# Mutating an antibody interface against regulatory protein zeste

The starting design was an antibody Fv set against a largely helical surface of regulatory protein zeste from Portunus trituberculatus. All structures and binding effects described here were computed rather than measured, and may be mistaken.

Target sequence, possibly a single domain: MITEVLVELVKEHFDVLNDKSTKFYALNKKAQAWQEIAGKFCDSTGHLKTPLQLHKIWENIKASRLATLKRPAAVGPLE

Starting design: VH: EVQLQQSGPELVKPGASVKISCKTSGYTYTDYNMYWVKQSLGKSLEWIGGNIGDGIYTTYKQFFKGKATLTVDKSSSTAYMELRSLTSEDSAVYYCARTLNPNVFGPAFWGQGTSVTVSS VL: DIVMTQSQKFMSTSVGDRVSVTCKSSQNIENHLAWYQQKPGQSPKALIYSASNRYSGVPDHFTGSGSGTDFTLTISNVQSADLAEYFCQQNYDPPATFGGGTKLEIK

Computed backbone of the complex, before any changes:
């Protein structure tokens, strides 16, 4: 349940969080997105997690999926 | 008023490690950036790296990857820089500096500096 | 890495003069340029962000200008307290890089 709520919140911010830019303004926008996710996560679940804690949980989710499968099916064959 | 208080001077031998602290006090935004800057005697300023936001992202100048480790303890409003495998080339004043707010990307507030002297 | 160049390392002036400190970036950094003042024995002090905006408490006689690759810090009506070294820094793309500095001397 916690994982499912986090995944949906990440989807809502996906364009920002999936931006590959390394520029300072892009990194700051990603950090701001995690602040918003943390607020919504607390409101939705009643569990207090910091933006850093949720980002770490998300990175672990991605690492687990990458270790067992290639990219998620949501990105279908394009070519 | 935002203030950054750094830990005191370090005199250490080659090969040692040091961990410099930087405590923020006063009014702050919660998602500021914290940067670390090296200044050798009589030389320009050199950016080491930074913690972006609440330390969610950490970025380093390539030269300092493996030399420096940047961390943040949000509960104590303290940032840390650990420098490892020290040599005489690491003797410098080290500054922490933080941004004003999420929309300003350069440091606005600077610590007083921490002198590190590596002597044989 | 983006190289920041301050071509003049030393500038000599008198109280009341107008001086311009220049800074050039190796690529377009838009307006993501900051200026710092460092007086002897002190930590840097932030003067200007986003090329032209003064931080709170910075005197009006400091003016930042420029965009893209060419930037200028103008000090009008120089004061004896303006004896310092001035650094530009880009905050566009990591690593954030500084210019080599310009030492302003008061005659």
């Amino acid at each position: 349940m916690i994982t499912e709520v986090l995944v949906e919140l990440v989807k809502e911010h996906f364009d920002v969080l999936n931006d590959k830019s390394t520029k300072f303004y892009a990194l700051n926008k990603k950090a701001q997105a995690w602040q918003e996710i943390a607020g919504k996560f607390c409101d939705s679940t009643g569990h207090l997690k910091t933006p850093l804690q949720l980002h770490k949980i998300w990175e672990n989710i991605k690492a687990s999926r990458l270790a067992t499968l290639k990219r998620p099916a949501a990105v279908g064959p394009l070519e | 008023e935002v203030q950054l208080q750094q830990s005191g001077p370090e005199l250490v031998k080659p090969g040692a490690s040091v961990k410099i602290s930087c405590k923020t006090s006063g009014y702050t935004y919660t998602d500021y950036n914290m940067y670390w800057v090296k200044q050798s005697l009589g030389k320009s300023l050199e950016w080491i790296g930074g913690n972006i936001g609440d330390g969610i992202y950490t970025t380093y100048k390539q030269f300092f990857k493996g030399k420096a480790t940047l961390t943040v303890d949000k509960s104590s409003s303290t940032a840390y820089m650990e420098l490892r495998s020290l040599t005489s080339e690491d003797s410098a004043v080290y500054y922490c500096a933080r941004t004003l707010n999420p929309n300003v990307f350069g440091p606005a507030f600077w610590g007083q500096g921490t002198s590190v002297t590596v002597s044989s | 890495d983006i190289v920041m160049t301050q071509s003049q390392k030393f500038m000599s002036t008198s109280v009341g003069d107008r001086v311009s400190v220049t800074c050039k970036s190796s690529q377009n950094i838009e307006n993501h340029l900051a200026w710092y003042q460092q007086k002897p024995g002190q930590s840097p002090k932030a003067l200007i962000y986003s090329a032209s905006n003064r931080y709170s408490g910075v005197p009006d006689h400091f003016t930042g200008s420029g965009s893209g690759t060419d930037f200028t810090l103008t000090i009008s009506n120089v004061q004896s307290a303006d004896l310092a070294e001035y650094f530009c820094q880009q905050n566009y793309d990591p690593p954030a890089t500084f210019g080599g500095g310009t030492k302003l001397e008061i005659k």

The prefixes H: and L: mark the heavy and light chains, and target residues carry none. Numbering is sequential along each chain.

Target Phe24 sat among H:Tyr35, H:Trp47, H:Ile52, H:Phe105, L:Pro94 and L:Ala96. H:Asn33 and the H:Pro102 backbone hydrogen-bonded to Asn28, while H:Ile56 and H:Tyr57 lay against Trp34 and His55. Each design was made from, and compared with, the current lead, initially this Fv.

## CDR-H3 and CDR-L3 around Phe24

H:F105R replaced a ring that rested against Phe24, Tyr25 and Asn28. The design was predicted to bind far worse. No reliable placement emerged, but a charged side chain probably suited these aromatic neighbours poorly.

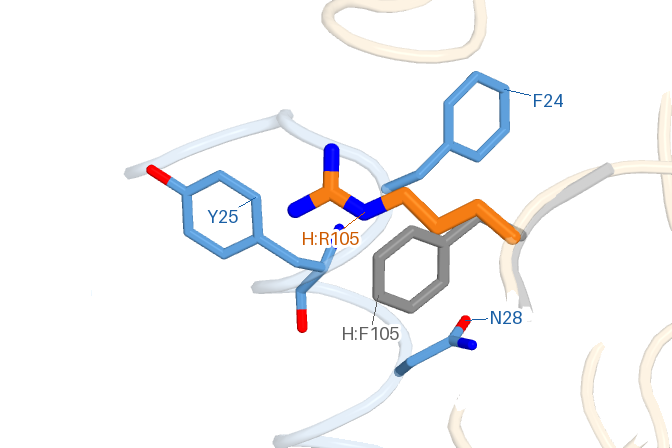
H:F105R overlaid on the lead's pose, with the old side chain gray, the new one orange and target Phe24, Tyr25 and Asn28 blue. Only one of the repeated predictions is pictured each time, with dashes for its possible hydrogen bonds; a bond that most other predictions lack is treated as absent in the text.

The next design combined H:T30S, H:F105W and L:Y92H. H:Thr30 had grazed Gln35, while L:Tyr92 lay against Lys23 and Tyr25 and shared a backbone hydrogen bond with Phe24. The predicted effect was strongly negative. The pose was uncertain, and no single mutation could be blamed.

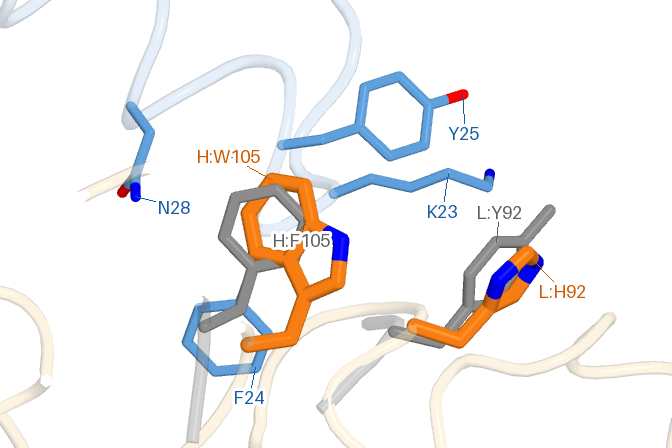
H:F105W and L:Y92H overlaid on the lead's pose near Lys23, Phe24, Tyr25 and Asn28.

H:F105W alone enlarged the ring beside Phe24, Tyr25 and Asn28, and was predicted to bind worse. Tryptophan kept those contacts, but H:Pro102 lost its hydrogen bond to Asn28 and L:Tyr92 left Tyr25, suggesting that the bulk displaced its neighbours.

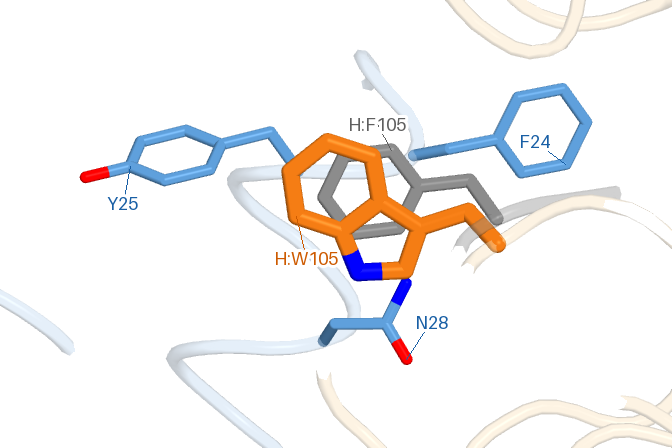
H:F105W beside Phe24, Tyr25 and Asn28.

L:P94Y changed a proline touching Lys23 and Phe24. Predicted binding was about the same, and the mutation was not kept. Tyrosine contacted Thr22, Phe24 and Leu27, its backbone bonded to that of Thr22, and L:Asp93 gained a salt bridge to Lys23. Packing lost elsewhere on Phe24, Tyr25 and Gln32 may have offset these gains.

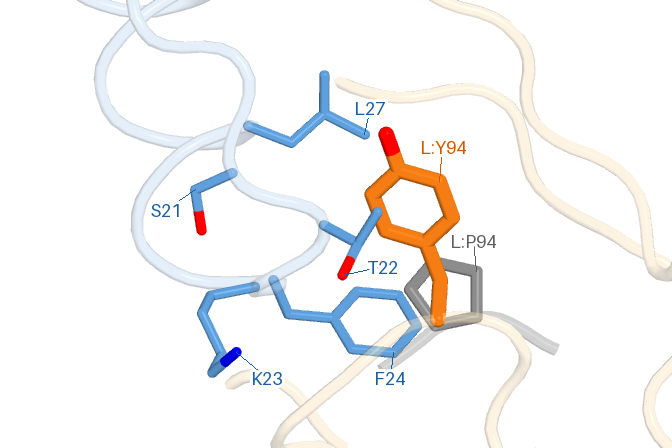
L:P94Y with Thr22, Lys23, Phe24 and Leu27.

## CDR-H2 and the walls of the Phe24 pocket

H:Y35F and H:Y57D altered a tyrosine against Phe24 and another that touched Lys30 and His55 and hydrogen-bonded to Trp34. The predicted effect was negative. The new contacts were uncertain, though losing the ring beside Trp34 was a plausible cost.

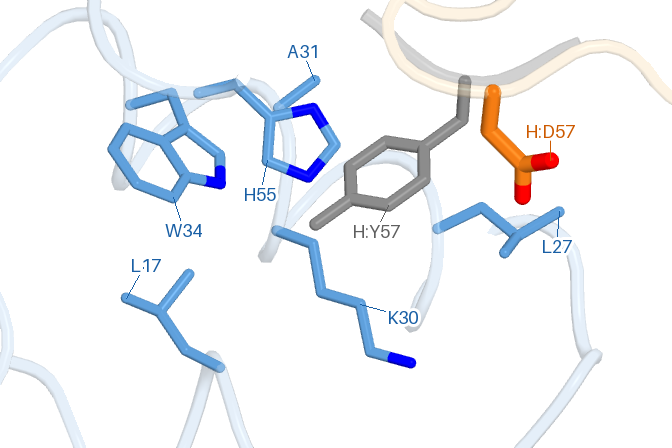
H:Y57D near Leu27, Lys30, Trp34 and His55.

H:G55V, H:P102Y and L:P94D replaced a glycine that skimmed Leu52, the proline at Asn28 and Gln32, and the proline at Lys23 and Phe24. This design was predicted to bind much worse. It could not be placed reliably; altered loop shapes or a charge beside Phe24 might have contributed.

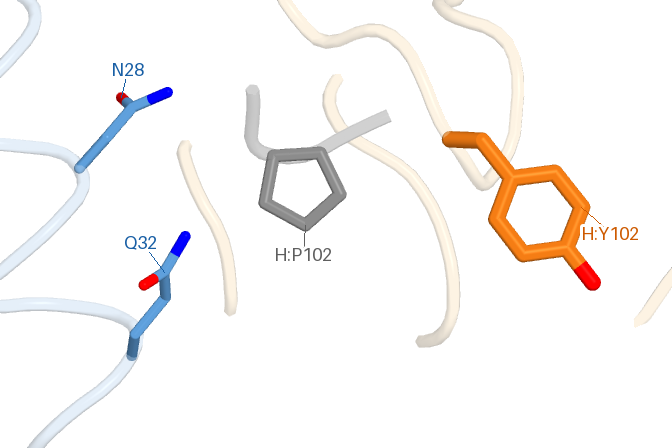
H:P102Y superimposed on the lead's pose beside Asn28 and Gln32.

H:I52G removed a side chain spanning Phe24, Leu27 and Asn28, while H:G53S added one where glycine had brushed Ala31. Together they had a large negative predicted effect. The geometry was unresolved, but removing isoleucine may have left a hydrophobic gap.

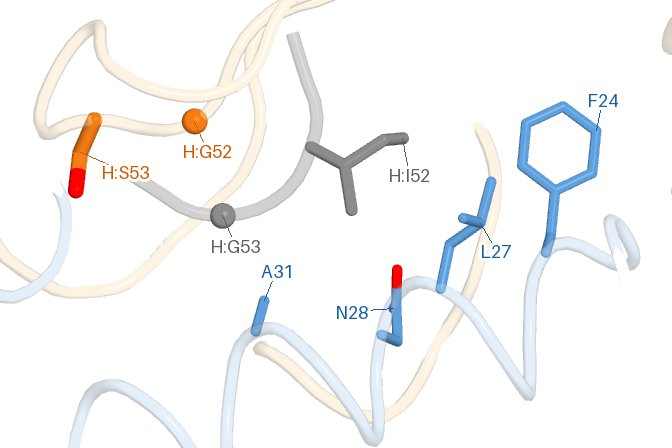
H:I52G and H:G53S overlaid on the lead's pose with Phe24, Leu27, Asn28 and Ala31.

H:I52S changed the same isoleucine, alongside L:Y92Q at the ring against Lys23 and Tyr25. Predicted binding was far worse, with no dependable pose. This fitted a need for bulk at H:52, although neither design isolated that position.

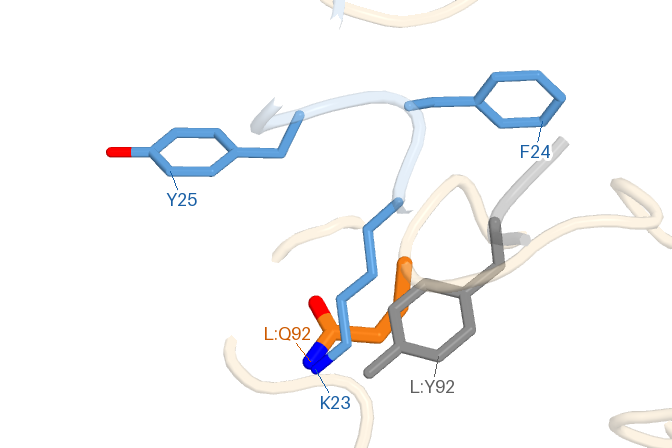
L:Y92Q beside Lys23, Phe24 and Tyr25.

H:Y57D, at the Trp34 contact, was next joined by H:P102M and H:N103L, where proline had met Asn28 and Gln32 and asparagine had grazed Gln32. The design was predicted to bind worse. Its contacts were too uncertain to explain why.

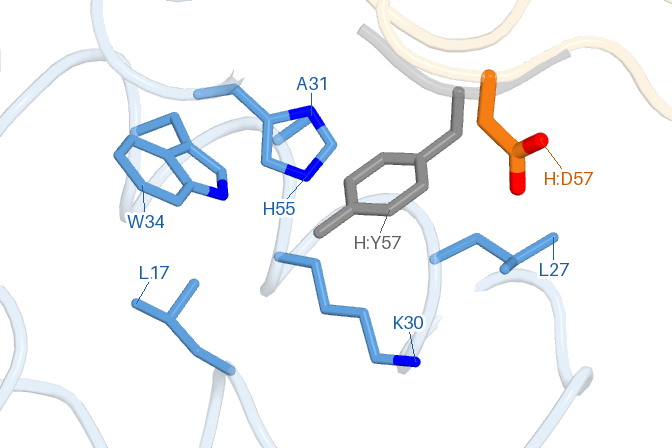
H:Y57D with Lys30, Ala31, Trp34 and His55.

H:Y35N and H:Y57W shrank the tyrosine against Phe24 and enlarged the one bonded to Trp34. The pair had a negative predicted effect. No trustworthy pose resulted, leaving a thinner pocket wall and crowding at Trp34 as possible causes.

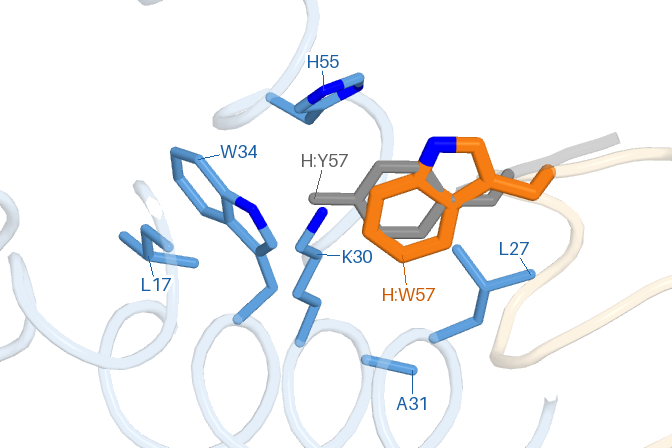
H:Y57W near Leu27, Lys30, Trp34 and His55.

L:A96K exchanged a methyl group touching Phe24 for lysine. This single mutation was predicted to make binding far worse. Although the complex could not be modelled confidently, the pocket probably had little room for a long, charged side chain.

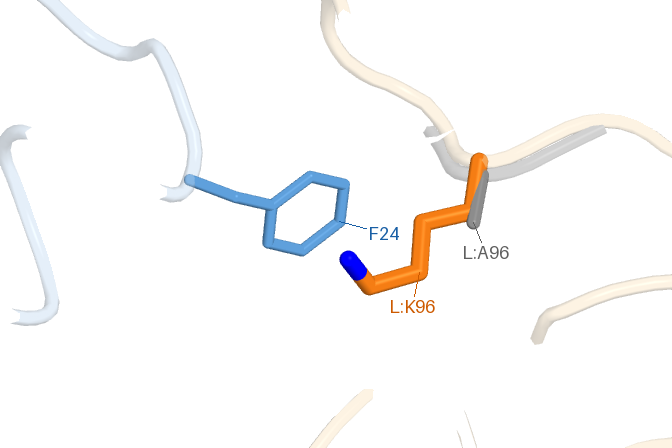
L:A96K superimposed on the lead's pose next to Phe24.

H:I52Y, H:D54I and L:Y92E changed the isoleucine over Phe24, Leu27 and Asn28, an aspartate loosely touching Gln35 and Thr50 to Leu52, and the tyrosine against Lys23 and Tyr25. The predicted effect was roughly neutral, so the starting design remained the current lead. H:Tyr52 still covered Phe24 and Leu27, and L:Glu92 kept the backbone bond while forming a salt bridge to Lys23. H:Ile54 made no lasting contact, and packing lost elsewhere at Ala31 and Gln32 may have cancelled any gain.

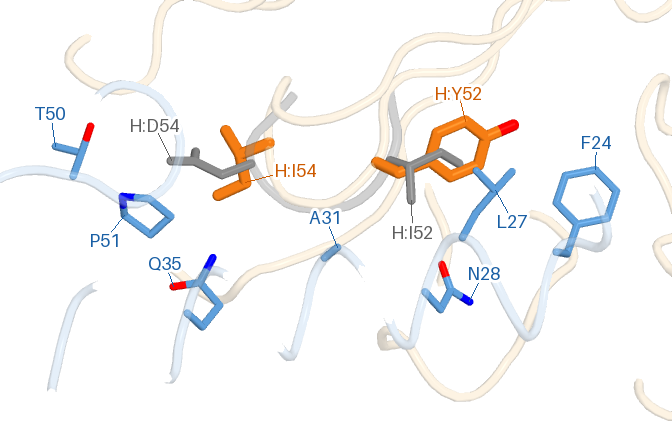
H:I52Y and H:D54I with Phe24, Leu27, Asn28, Gln35 and Pro51.

## The CDR3 loops from Thr22 to Gln32

H:P102L and L:Y92I put aliphatic side chains in place of the proline at Asn28 and Gln32 and the tyrosine at Lys23 and Tyr25. The design was predicted to bind better and became the current lead. Both positions kept their backbone hydrogen bonds, leucine added packing on Asn28, and H:Asp31 bonded to Gln35. Closer coverage of this helix may have outweighed the loss of the tyrosine's packing and some CDR-H2 contacts, but the mutations were not tested separately.

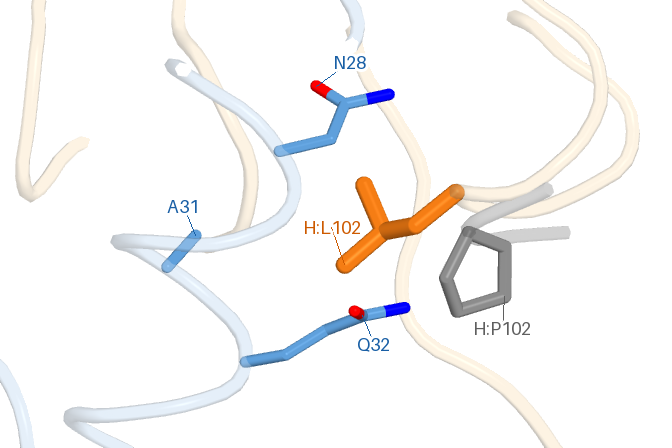
H:P102L beside Asn28, Ala31 and Gln32.

On that background, H:F105W was combined with L:N91I and L:D93Y. H:Phe105 still met Phe24, Tyr25 and Asn28, whereas L:Asn91 only brushed Phe24 and L:Asp93 skimmed Thr22 to Phe24. Predicted binding was essentially unchanged, and none was carried forward. Tryptophan kept the ring's contacts, L:Ile91 reached Phe24, L:Tyr93 lay on Thr22 and Lys23, and L:Glu30 paired with Lys23. These gains possibly balanced a cost from tryptophan.

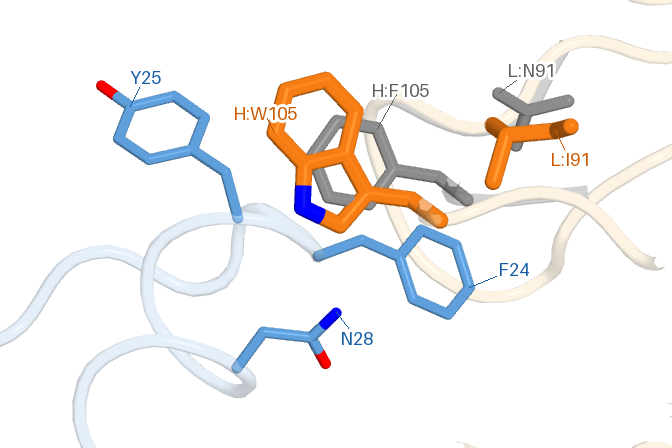
H:F105W and L:N91I around Phe24, Tyr25 and Asn28.

L:N91W changed only the asparagine at the edge of Phe24. The predicted effect was positive, making this the current lead. The indole settled against Phe24, likely enclosing it more completely. Elsewhere, L:Asp93 gained a salt bridge to Lys23 and H:Leu102 lost its packing on Asn28.

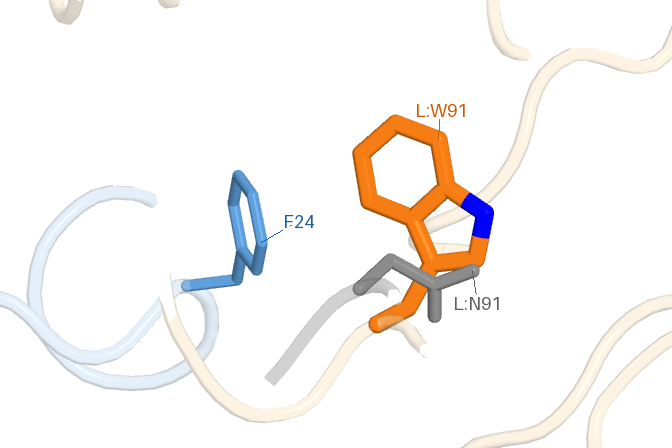
L:N91W next to Phe24.

H:N103K, H:F105H and L:P94Q replaced an asparagine by then hydrogen-bonded to Gln32, the ring at Phe24, Tyr25 and Asn28, and the proline at Lys23 and Phe24. Predicted to bind better, this design took over as the current lead. H:Lys103 lay along Gln32, H:His105 kept the aromatic contacts while hydrogen-bonding to Asn28, and L:Gln94 touched Phe24 and bonded to the Thr22 backbone. L:Asp93 traded its salt bridge for a hydrogen bond to Thr22. Adding polar bonds while keeping Phe24 covered may explain the joint gain.

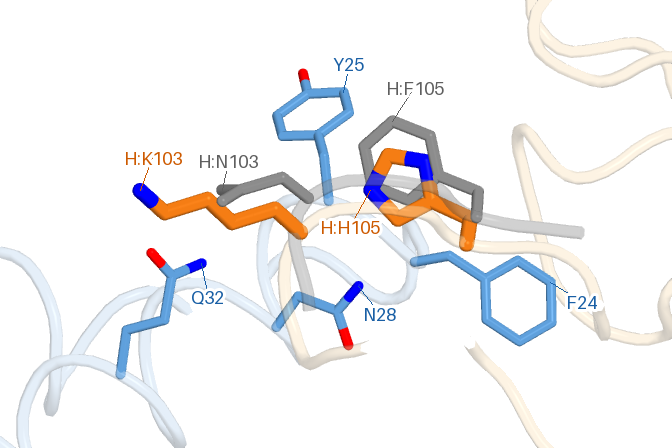
H:F105H and H:N103K with Phe24, Tyr25, Asn28 and Gln32.

L:D93R reversed the charge of the aspartate that bonded to Thr22 and rested against Lys23. The predicted effect was strongly negative, and aspartate was retained. Arginine kept both contacts but brought positive charge close to Lys23. Repulsion probably unsettled the wider interface, since H:Asp54, H:His105 and L:Gln94 lost hydrogen bonds to Leu52, Asn28 and Thr22, respectively.

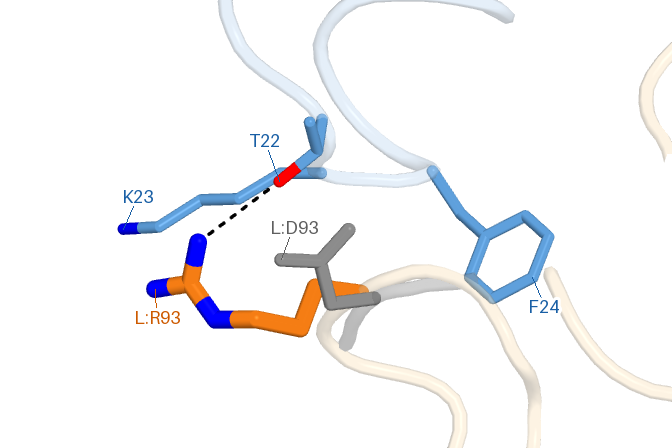
L:D93R beside Thr22, Lys23 and Phe24.

## The whole interface

The best design carried H:P102L, H:N103K, H:F105H, L:N91W, L:Y92I and L:P94Q. It was predicted to bind far better than the starting design, with a confidently modelled interface.

Its sequence: VH: EVQLQQSGPELVKPGASVKISCKTSGYTYTDYNMYWVKQSLGKSLEWIGGNIGDGIYTTYKQFFKGKATLTVDKSSSTAYMELRSLTSEDSAVYYCARTLNLKVHGPAFWGQGTSVTVSS VL: DIVMTQSQKFMSTSVGDRVSVTCKSSQNIENHLAWYQQKPGQSPKALIYSASNRYSGVPDHFTGSGSGTDFTLTISNVQSADLAEYFCQQWIDQPATFGGGTKLEIK

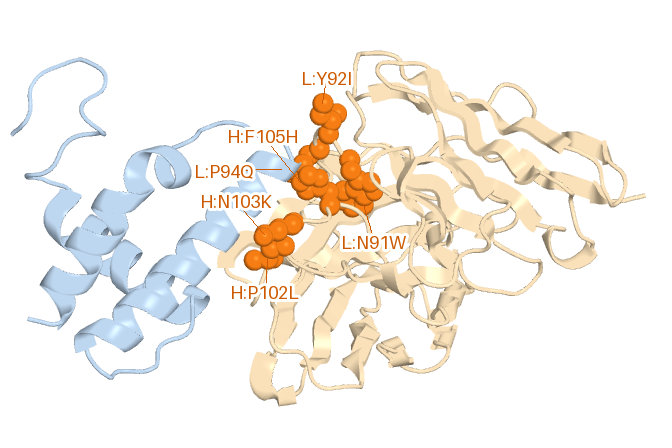
The final complex, with the target pale blue, the binder pale orange and side chains differing from the start as orange spheres.

The predictions favored an uncharged, largely aromatic pocket for Phe24, built from H:Tyr35, H:Trp47, H:His105, L:Trp91 and a small L:Ala96. Tryptophan at L:91 was the only gain traced to a single mutation. H:105 suited a modest ring, with histidine also able to bond to Asn28.

Around that pocket, they favored hydrophobic bulk at H:52 against Leu27, tyrosine at H:57 against Trp34, leucine at H:102 and lysine at H:103 along Gln32, and glutamine at L:94 reaching Thr22, although this evidence came from combined mutations. H:Asp54 and H:Ile56 covered Pro51 and Leu52, and H:Asn33 bonded to Asn28. L:92 kept its backbone bond to Phe24 with quite different side chains, while aspartate suited L:93 beside Thr22 and Lys23.

The clearest features to avoid were positive charge at H:105 or L:96 beside Phe24, or at L:93 beside Lys23. The predictions also disfavored tryptophan alone at H:105, and designs that shrank H:Ile52 or replaced H:Tyr57.